# Changing an antibody Fv against a bacterial ABM domain-containing protein

The target was a bacterial ABM domain-containing protein: MKIINVELTVKPALEDDYEQFVSELVEHSAEEEGNISYDHFKKLNAAHEYEIIEHWKDQQAVANHNETAHFQKFLAHIEDYVTKPPVILRMDYTE

The starting Fv, with heavy and light chains each numbered sequentially: VH: QVQLVQSGAEVKKPGASVKVSCKASGYTSGFSKTHWVRQAPGQGLEWMGYIFRPFDVIKYNEKFRGKATMTSDTSASTAYMELSSLRSDDTAVYYCARLIKNPRATYYWGQGTTVTVSS VL: DIVMTQSPSTLSASVGDRVTITCKASQDISSYLAWYQQKPGKAPKLLISDATYLQSGVPSRFSGSGSGTEFTLTISSLQPDDFATYFCQQSWETEWTFGQGTKLEIK

Computed backbone of the complex, before any changes:
């Protein structure tokens, strides 16, 4: 299983627009065959901070995700919403 | 301000390869896409693709898939583009470029690297 | 792919003339348009970003207008230094596309 955590710090004035923008990514990513889960969280004790937590069956599922229209749309415009580079942690999990 | 400094001109024979570098300096961020654009002699500008950190995404214009390979070295603030199996029609100036929004869009271009492929 | 079409392809004008170059996008790109000037042997020079935003150090005789699908670069009083090729570029999509260029020749 592949686990991806994406930490995002969003421009204060754009949080509502950002949440609407990312909701499409979340909805369609969760529908992908190789997706186990795809969830978007807001940090309760740190203003304007968000995390996407993704669980994928294998590396092929991640590669397929990177080719999707919903992910390409996210990549095209995410720079407009954030104040600093996202932090991305990539992990392998085996039982 | 951001500066993009590219490696020097290259003269190559058909069948060889070349690796062009693009070093970012000044106020830099690892968060922008590094785009590659070519300009053949007397021709317009042609987008080749980009590498986007931290997402580790590379997107190629399909015309250049298999011809171009894009990589980067974050510790050196340097992006690379390698051209393989060079042909005479690969002769061009190759530019790296970055789009940075703060808050207005600003496009930074390298000085260009001339690659000449001749027998 | 978003096709960027410039007109005219070549333009001859005299010093002092008002010059207009147009760029049409095949779909709505909002204001995600840049204008460049390029002289032989040089990298493209950014003149205008976001369709209308004049870059620092660019003479005020240059201006950009438009949004959506039609955009215009105007030089209000042509100077000898303005002999160059001009390109438009969209960044609405991650795949950048450029107009074919407009060669401005000074009589």
């Amino acid at each position: 299983m592949k686990i991806i955590n994406v930490e995002l710090t969003v421009k204060p004035a754009l949080e509502d627009d950002y949440e609407q923008f990312v909701s499409e990514l979340v909805e369609h990513s969760a529908e992908e065959e190789g997706n186990i889960s795809y969830d978007h969280f807001k940090k309760l004790n740190a203003a304007h901070e968000y995390e996407i937590i993704e669980h994928w069956k294998d590396q092929q599922a991640v590669a397929n995700h990177n080719e999707t229209a919903h992910f390409q749309k996210f990549l095209a415009h995410i720079e407009d919403y954030v104040t600093k580079p996202p932090v991305i942690l990539r992990m392998d999990y085996t039982e | 301000q951001v500066q993009l400094v590219q490696s020097g001109a290259e003269v190559k024979k058909p069948g060889a390869s070349v690796k062009v570098s693009c070093k970012a300096s000044g106020y830099t961020s690892g968060f922008s896409k590094t785009h590659w654009v070519r300009q053949a002699p007397g021709q317009g500008l042609e987008w080749m693709g980009y590498i986007f950190r931290p997402f580790d995404v590379i997107k190629y214009n399909e015309k250049f898939r298999g011809k171009a390979t894009m990589t980067s070295d974050t510790s050196a603030s340097t992006a690379y583009m390698e051209l393989s199996s060079l042909r005479s029609d690969d002769t061009a100036v190759y530019y790296c470029a970055r789009l940075i929004k703060n808050p207005r869009a600003t496009y930074y271009w390298g000085q260009g690297t001339t690659v000449t492929v001749s027998s | 792919d978003i096709v960027m079409t410039q007109s005219p392809s070549t333009l001859s004008a005299s010093v002092g003339d008002r010059v207009t170059i147009t760029c049409k996008a095949s779909q709505d790109i909002s204001s995600y348009l840049a204008w460049y000037q390029q002289k032989p042997g040089k990298a493209p020079k950014l003149l205008i970003s976001d369709a209308t935003y004049l870059q620092s150090g660019v003479p005020s005789r240059f201006s950009g207008s438009g949004s959506g699908t039609e955009f215009t670069l105007t030089i209000s009083s042509l100077q000898p230094d303005d002999f160059a090729t001009y390109f438009c570029q969209q960044s609405w999509e991650t795949e950048w596309t450029f107009g074919q260029g407009t060669k401005l020749e000074i009589k």

All structures and effects on binding described here were computed, and none has been tested by experiment.

## Heavy F55I

Heavy F55I ranked far worse than the starting design, which remained the template. In CDR-H2, the phenylalanine had rested against target F74, L75, P86 and I88, with a backbone hydrogen bond to target R90. The variant could not be placed reliably on the target. Isoleucine is also hydrophobic, but its shorter, branched shape probably covered this patch poorly.

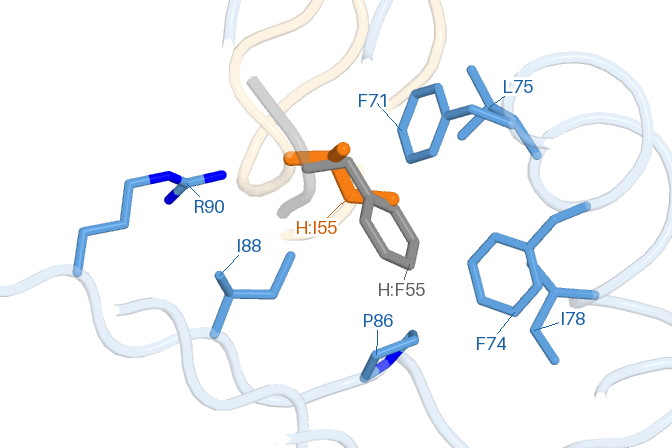
Heavy F55I, with the old side chain in gray, the new one in orange, and target residues including F74, L75 and I88 in blue. The close-ups each come from a single predicted structure, whose polar contacts are dashed; the text goes by what most predictions agree on, which may be fewer bonds.

## Heavy F52Y/F55W

With heavy F52Y/F55W, the design ranked about the same, and neither change was kept. Heavy Y52 still touched target L75 and now hydrogen-bonded to target E79, while the larger heavy W55 extended its reach to target V6 and I78. Salt bridges to target E67 appeared elsewhere, but heavy K33 lost its bonds to target L75 and E79. The gains and losses may have canceled.

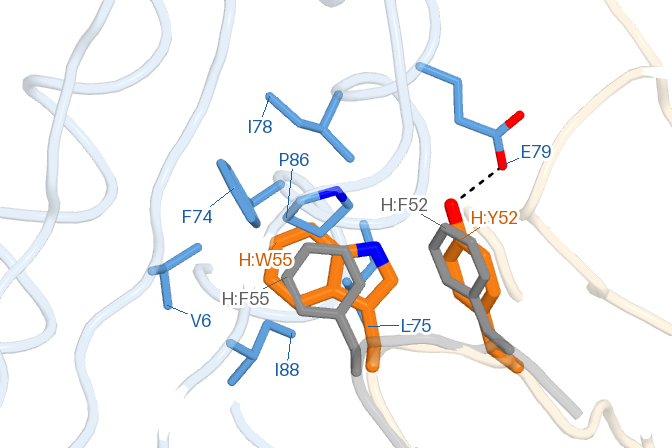
Heavy F52Y/F55W with target V6, L75, I78 and E79.

## Heavy Y50F/D56E

The CDR-H2 pair heavy Y50F/D56E also ranked roughly level with the template and was set aside. Without its hydroxyl, heavy position 50 lost its faint contact with target Q72 and L75. The longer glutamate at heavy 56 preserved the salt bridge to target R90 and also lay against that residue, with no evident net benefit in this pairing.

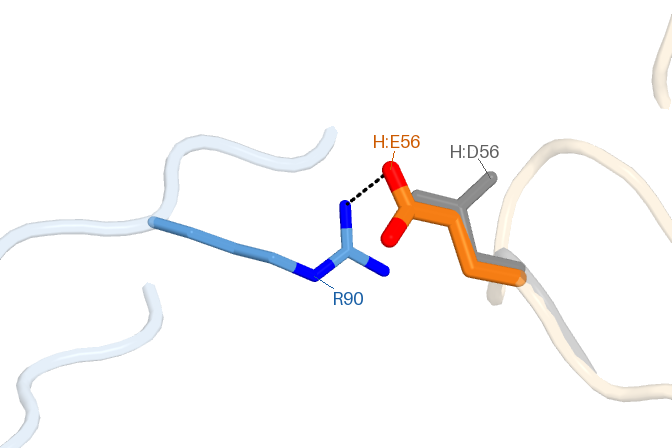
Heavy D56E beside target R90.

## Heavy F55M

The heavy F55M variant was expected to be a much weaker binder. Its position on the target was uncertain, leaving no new contacts to interpret. Methionine is long and nonpolar, but a flexible chain was probably a poor substitute for a flat ring against target F74, L75, P86 and I88.

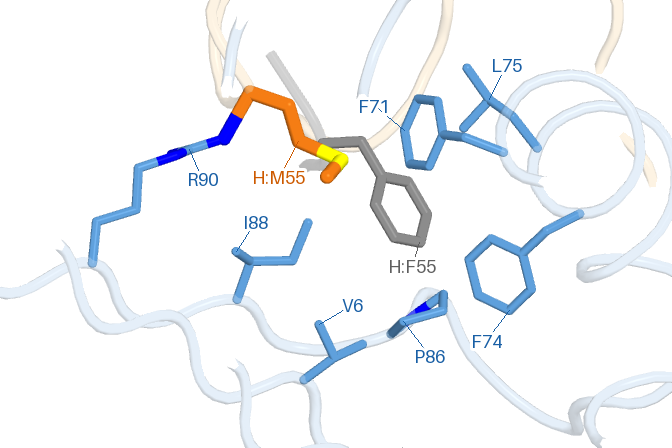
Heavy F55M among target F74, L75, P86 and I88.

## Heavy F31H

In CDR-H1, heavy F31H ranked worse. The phenylalanine had lain against target E79, V82, P85 and P86, whereas the variant gave no dependable binding arrangement. Histidine's smaller, more polar ring may have been less suited to a surface formed largely by valine and proline.

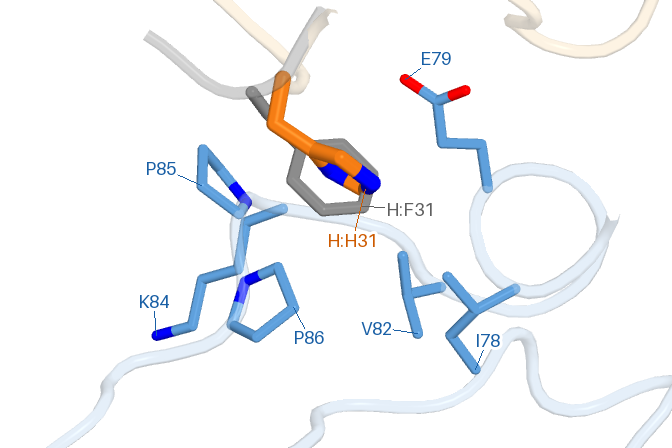
Heavy F31H near target E79, V82, P85 and P86.

## Heavy S32T/F55N

Combining heavy S32T/F55N gave a variant that ranked far worse. How it would sit on the target was unresolved. Heavy S32 had only grazed target E79, so the likelier cause was a polar asparagine facing the hydrophobic patch once covered by heavy F55, though the changes were not tried separately.

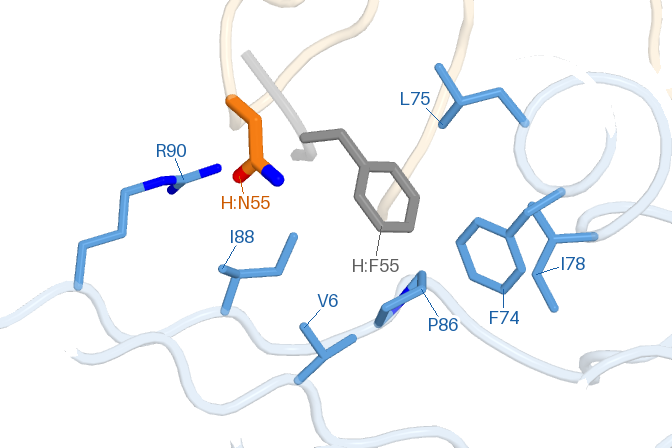
Heavy F55N, with the variant overlaid on the template's pose, near target F74, L75, P86 and I88.

## Heavy P54L

Heavy P54L ranked far better and became the template. The CDR-H2 proline had touched target P86 and I88. Leucine kept the contact with target I88 and the backbone hydrogen bond to target R90.

The new contacts lay elsewhere: heavy V57 met target N66, and heavy K59 and R65 formed salt bridges with target E67. Meanwhile, heavy K33 lost its salt bridge to target E79, and heavy F52 lost contact with the same residue. Proline restricts the backbone, so replacing it may have let the loop settle more favorably.

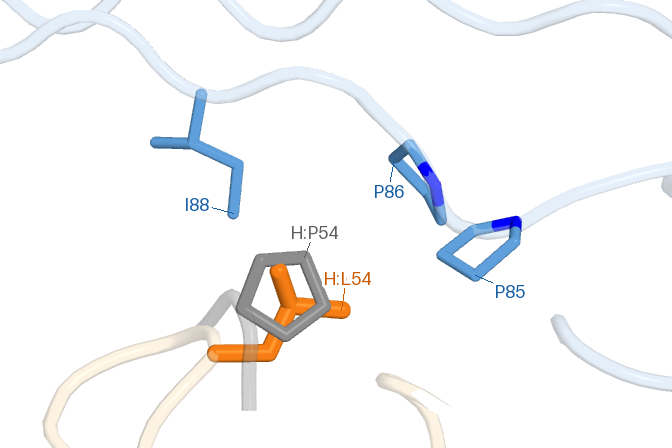
Heavy P54L alongside target P85, P86 and I88.

## Heavy F55Y/K59L

Against the new template, heavy F55Y/K59L ranked far worse. Heavy Y55 retained the ring's contacts and added target F71 and a backbone hydrogen bond to target R90. Heavy L59 touched target E67 and Q72 but could not reproduce the lysine's salt bridge. The missing charge, a hydroxyl in hydrophobic surroundings, or both could have been responsible.

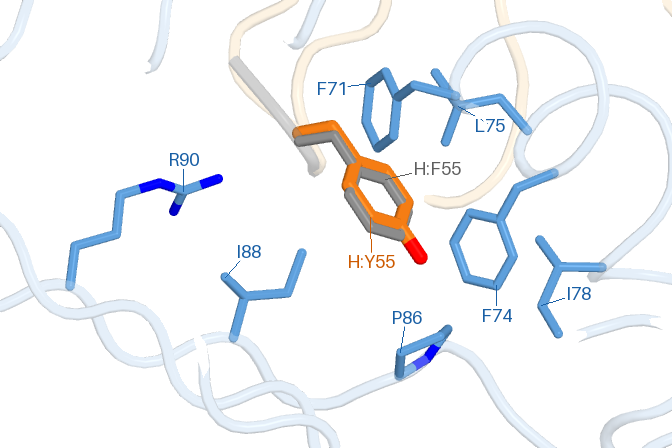
Heavy F55Y with target F71, F74, L75, I88 and R90.

## Heavy K59A

On its own, heavy K59A was expected to make a weaker binder. Alanine gave up the salt bridge to target E67 and scarcely reached target Q72. Heavy R65, in the framework, lost its bridge to target E67 too, suggesting that the lysine helped hold this charged edge of the interface together.

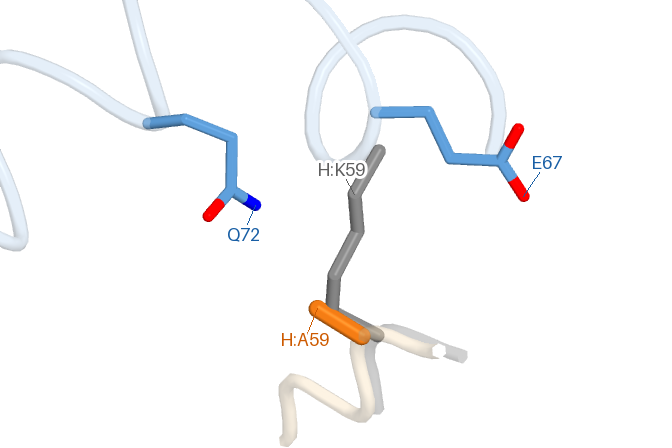
Heavy K59A opposite target E67 and Q72.

## Heavy G30P/D56E

The heavy G30P/D56E variant ranked better, and both changes joined heavy P54L in the template. Glycine had only brushed target P85, whereas proline rested against it and may also have stiffened CDR-H1. Heavy E56 engaged target R90 as the aspartate had. Heavy L54 shifted from target I88 and R90 to target P85, and light Y32 lost a hydrogen bond to target H77.

Heavy D56E had already appeared in a neutral pair, which hints that the proline mattered more, but no variant isolated either change.

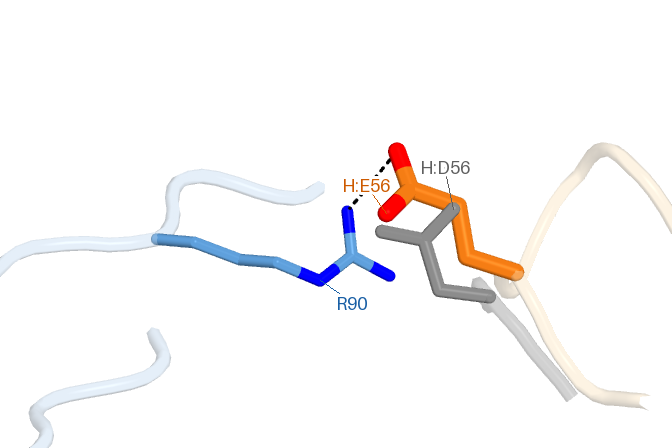
Heavy D56E next to target R90.

## Heavy F31T

Heavy F31T ranked far worse than this updated template. The phenylalanine had spanned target E79, V82, K84, P85 and P86, but threonine reached only target P85. Heavy K33 regained its salt bridge to target E79, while heavy R65 lost its own to target E67. A small side chain apparently could not replace the ring's broad coverage.

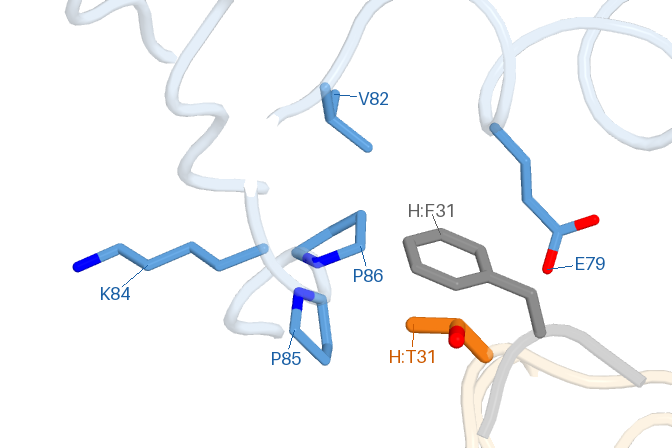
Heavy F31T with target E79, V82, K84, P85 and P86.

## Heavy I58H/K101R

A much weaker binder was expected from heavy I58H/K101R. Either residue at heavy 58 made only marginal contact with target E67. In CDR-H3, arginine kept the lysine's salt bridge to target D80 but lost its contact with target E79, and light Y32 gained a hydrogen bond to target H77. These modest differences did not explain so large a drop.

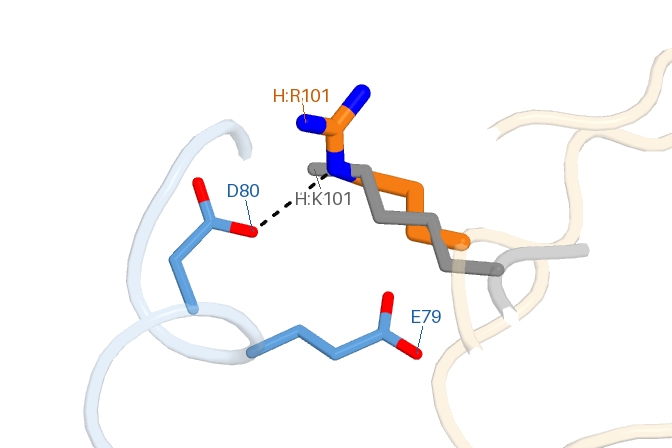
Heavy K101R near target E79 and D80.

## Heavy S29I / light Y32R

The variant carrying heavy S29I / light Y32R ranked worse. Heavy position 29 lost its slight contact with target E79. In CDR-L1, the tyrosine had leaned on target H77 and hydrogen-bonded to target D80, while arginine offered only a salt bridge to the latter. The charge pair may not have repaid the lost ring contact, although the heavy change could also have contributed.

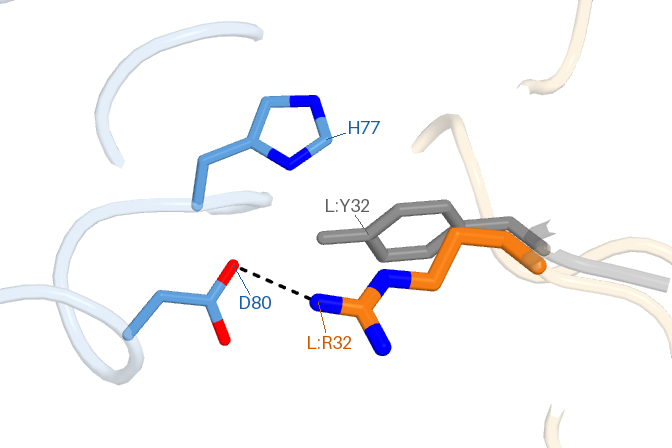
Light Y32R beside target H77 and D80.

## Heavy F31D/V57H

Together, heavy F31D/V57H ranked far worse. Heavy D31 made no lasting contact with the target, forfeiting all that the phenylalanine had covered. Heavy H57 kept the valine's contacts with target N66, F71 and L75, adding target Q72 and a hydrogen bond to the backbone of target N66. Earlier changes at heavy 31 made the aspartate the likelier cause, leaving the histidine's own effect unknown.

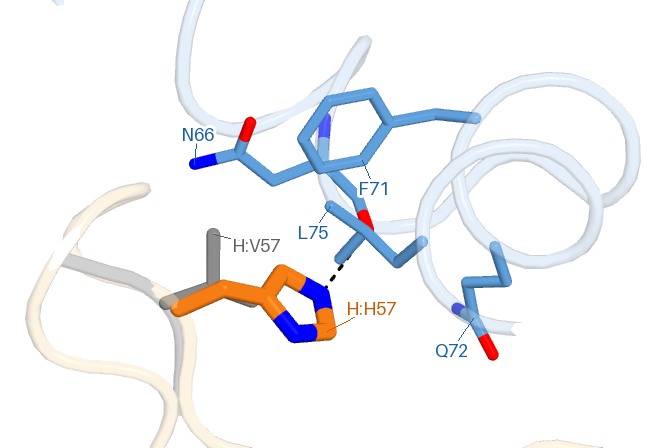
Heavy V57H among target N66, F71, Q72 and L75.

## Light Y32W

Light Y32W was expected to yield a weaker binder. Tryptophan touched both target H77 and D80, but the tyrosine's hydrogen bond to target D80 was gone. Tyrosine probably suited this spot because it offered both a ring for the histidine and a hydroxyl for the aspartate.

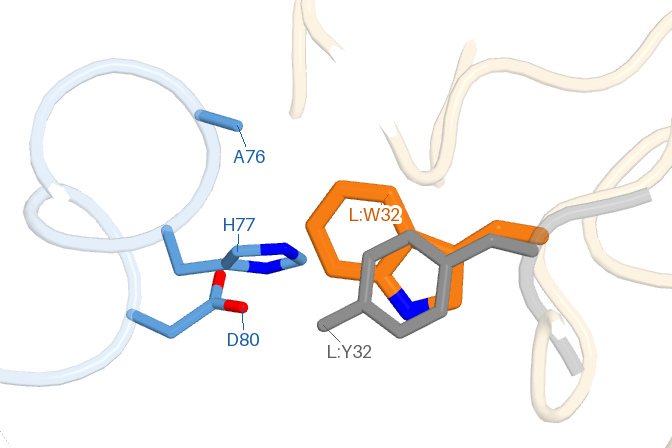
Light Y32W with target A76, H77 and D80.

## Heavy F31Y/Y50T

With heavy F31Y/Y50T, the design ranked far worse. Heavy Y31 held on to target E79, P85 and P86 but lost target V82 and K84. The short heavy T50 lacked the tyrosine's hydrogen bond to target Q72, and heavy K33 traded its contacts with target L75 for a salt bridge to target E79. Both changed positions lost contacts, so either could have mattered.

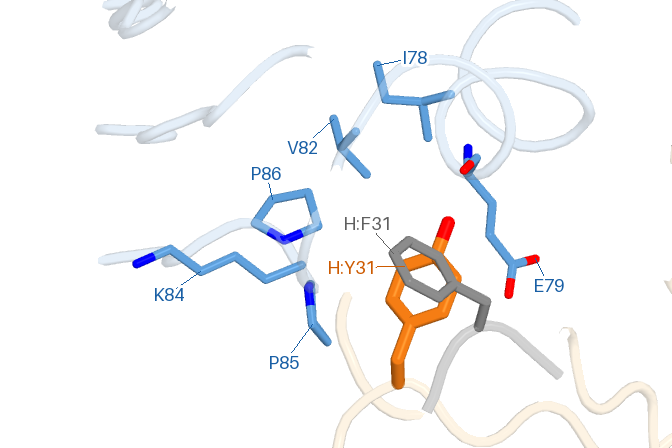
Heavy F31Y near target E79, V82, K84, P85 and P86.

## Heavy V57P

Heavy V57P ranked far worse. Valine had nestled against target N66, F71 and L75, and the variant had no well-defined placement on the target. Proline removes a backbone hydrogen-bond donor and limits backbone angles, which may have distorted CDR-H2.

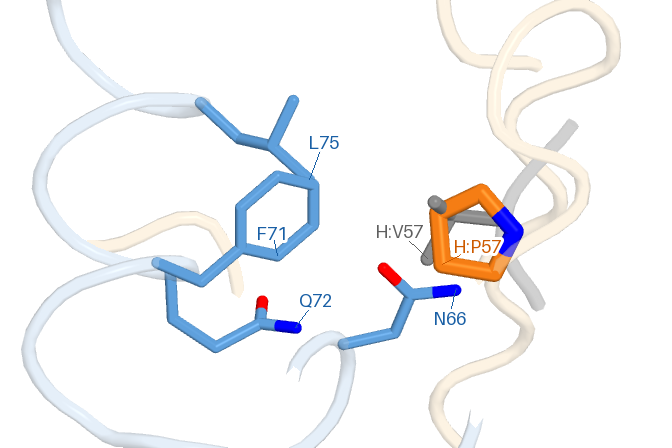
Heavy V57P alongside target N66, F71, Q72 and L75.

## Heavy G30P/P54L/D56E and what this target wants

The best design carried heavy G30P/P54L/D56E. It ranked far better than the start, and its interface was predicted with confidence.

Its sequence was: VH: QVQLVQSGAEVKKPGASVKVSCKASGYTSPFSKTHWVRQAPGQGLEWMGYIFRLFEVIKYNEKFRGKATMTSDTSASTAYMELSSLRSDDTAVYYCARLIKNPRATYYWGQGTTVTVSS VL: DIVMTQSPSTLSASVGDRVTITCKASQDISSYLAWYQQKPGKAPKLLISDATYLQSGVPSRFSGSGSGTEFTLTISSLQPDDFATYFCQQSWETEWTFGQGTKLEIK

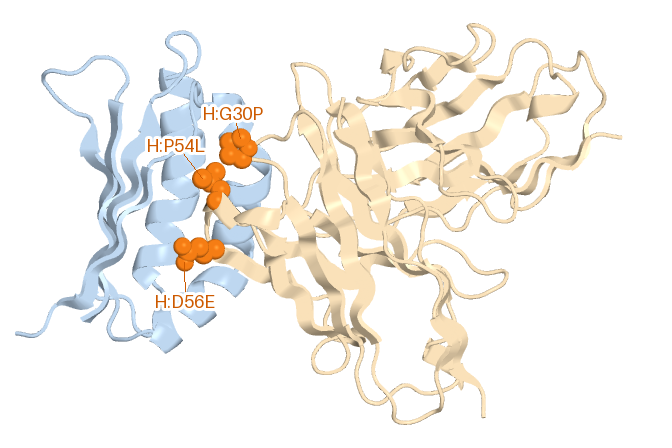
The whole final complex, with the target in pale blue, the binder in pale orange and the side chains of heavy G30P/P54L/D56E as orange spheres.

The predictions favored phenylalanine on two largely hydrophobic patches: heavy F31 against target V82, P85 and P86, and heavy F55 against target F74, L75, P86 and I88. Every variant that replaced either with a smaller or more polar side chain ranked worse. Tryptophan at heavy 55 was tolerated alongside heavy F52Y.

Around those rings, the models favored complementary charges, with heavy K59 and R65 facing target E67, an acid at heavy 56 facing target R90, and heavy K101 facing target D80. Tyrosines supplied hydrogen bonds, from light Y32 to target D80 and from heavy Y50 to target Q72. The clearest predicted gain came from leucine at heavy 54, followed by proline at heavy 30 paired with glutamate at heavy 56.

By these predictions, the changes to avoid were shrinking either phenylalanine or making it polar, removing the charge at heavy 59, replacing light Y32 with tryptophan, and placing proline at heavy 54 or 57.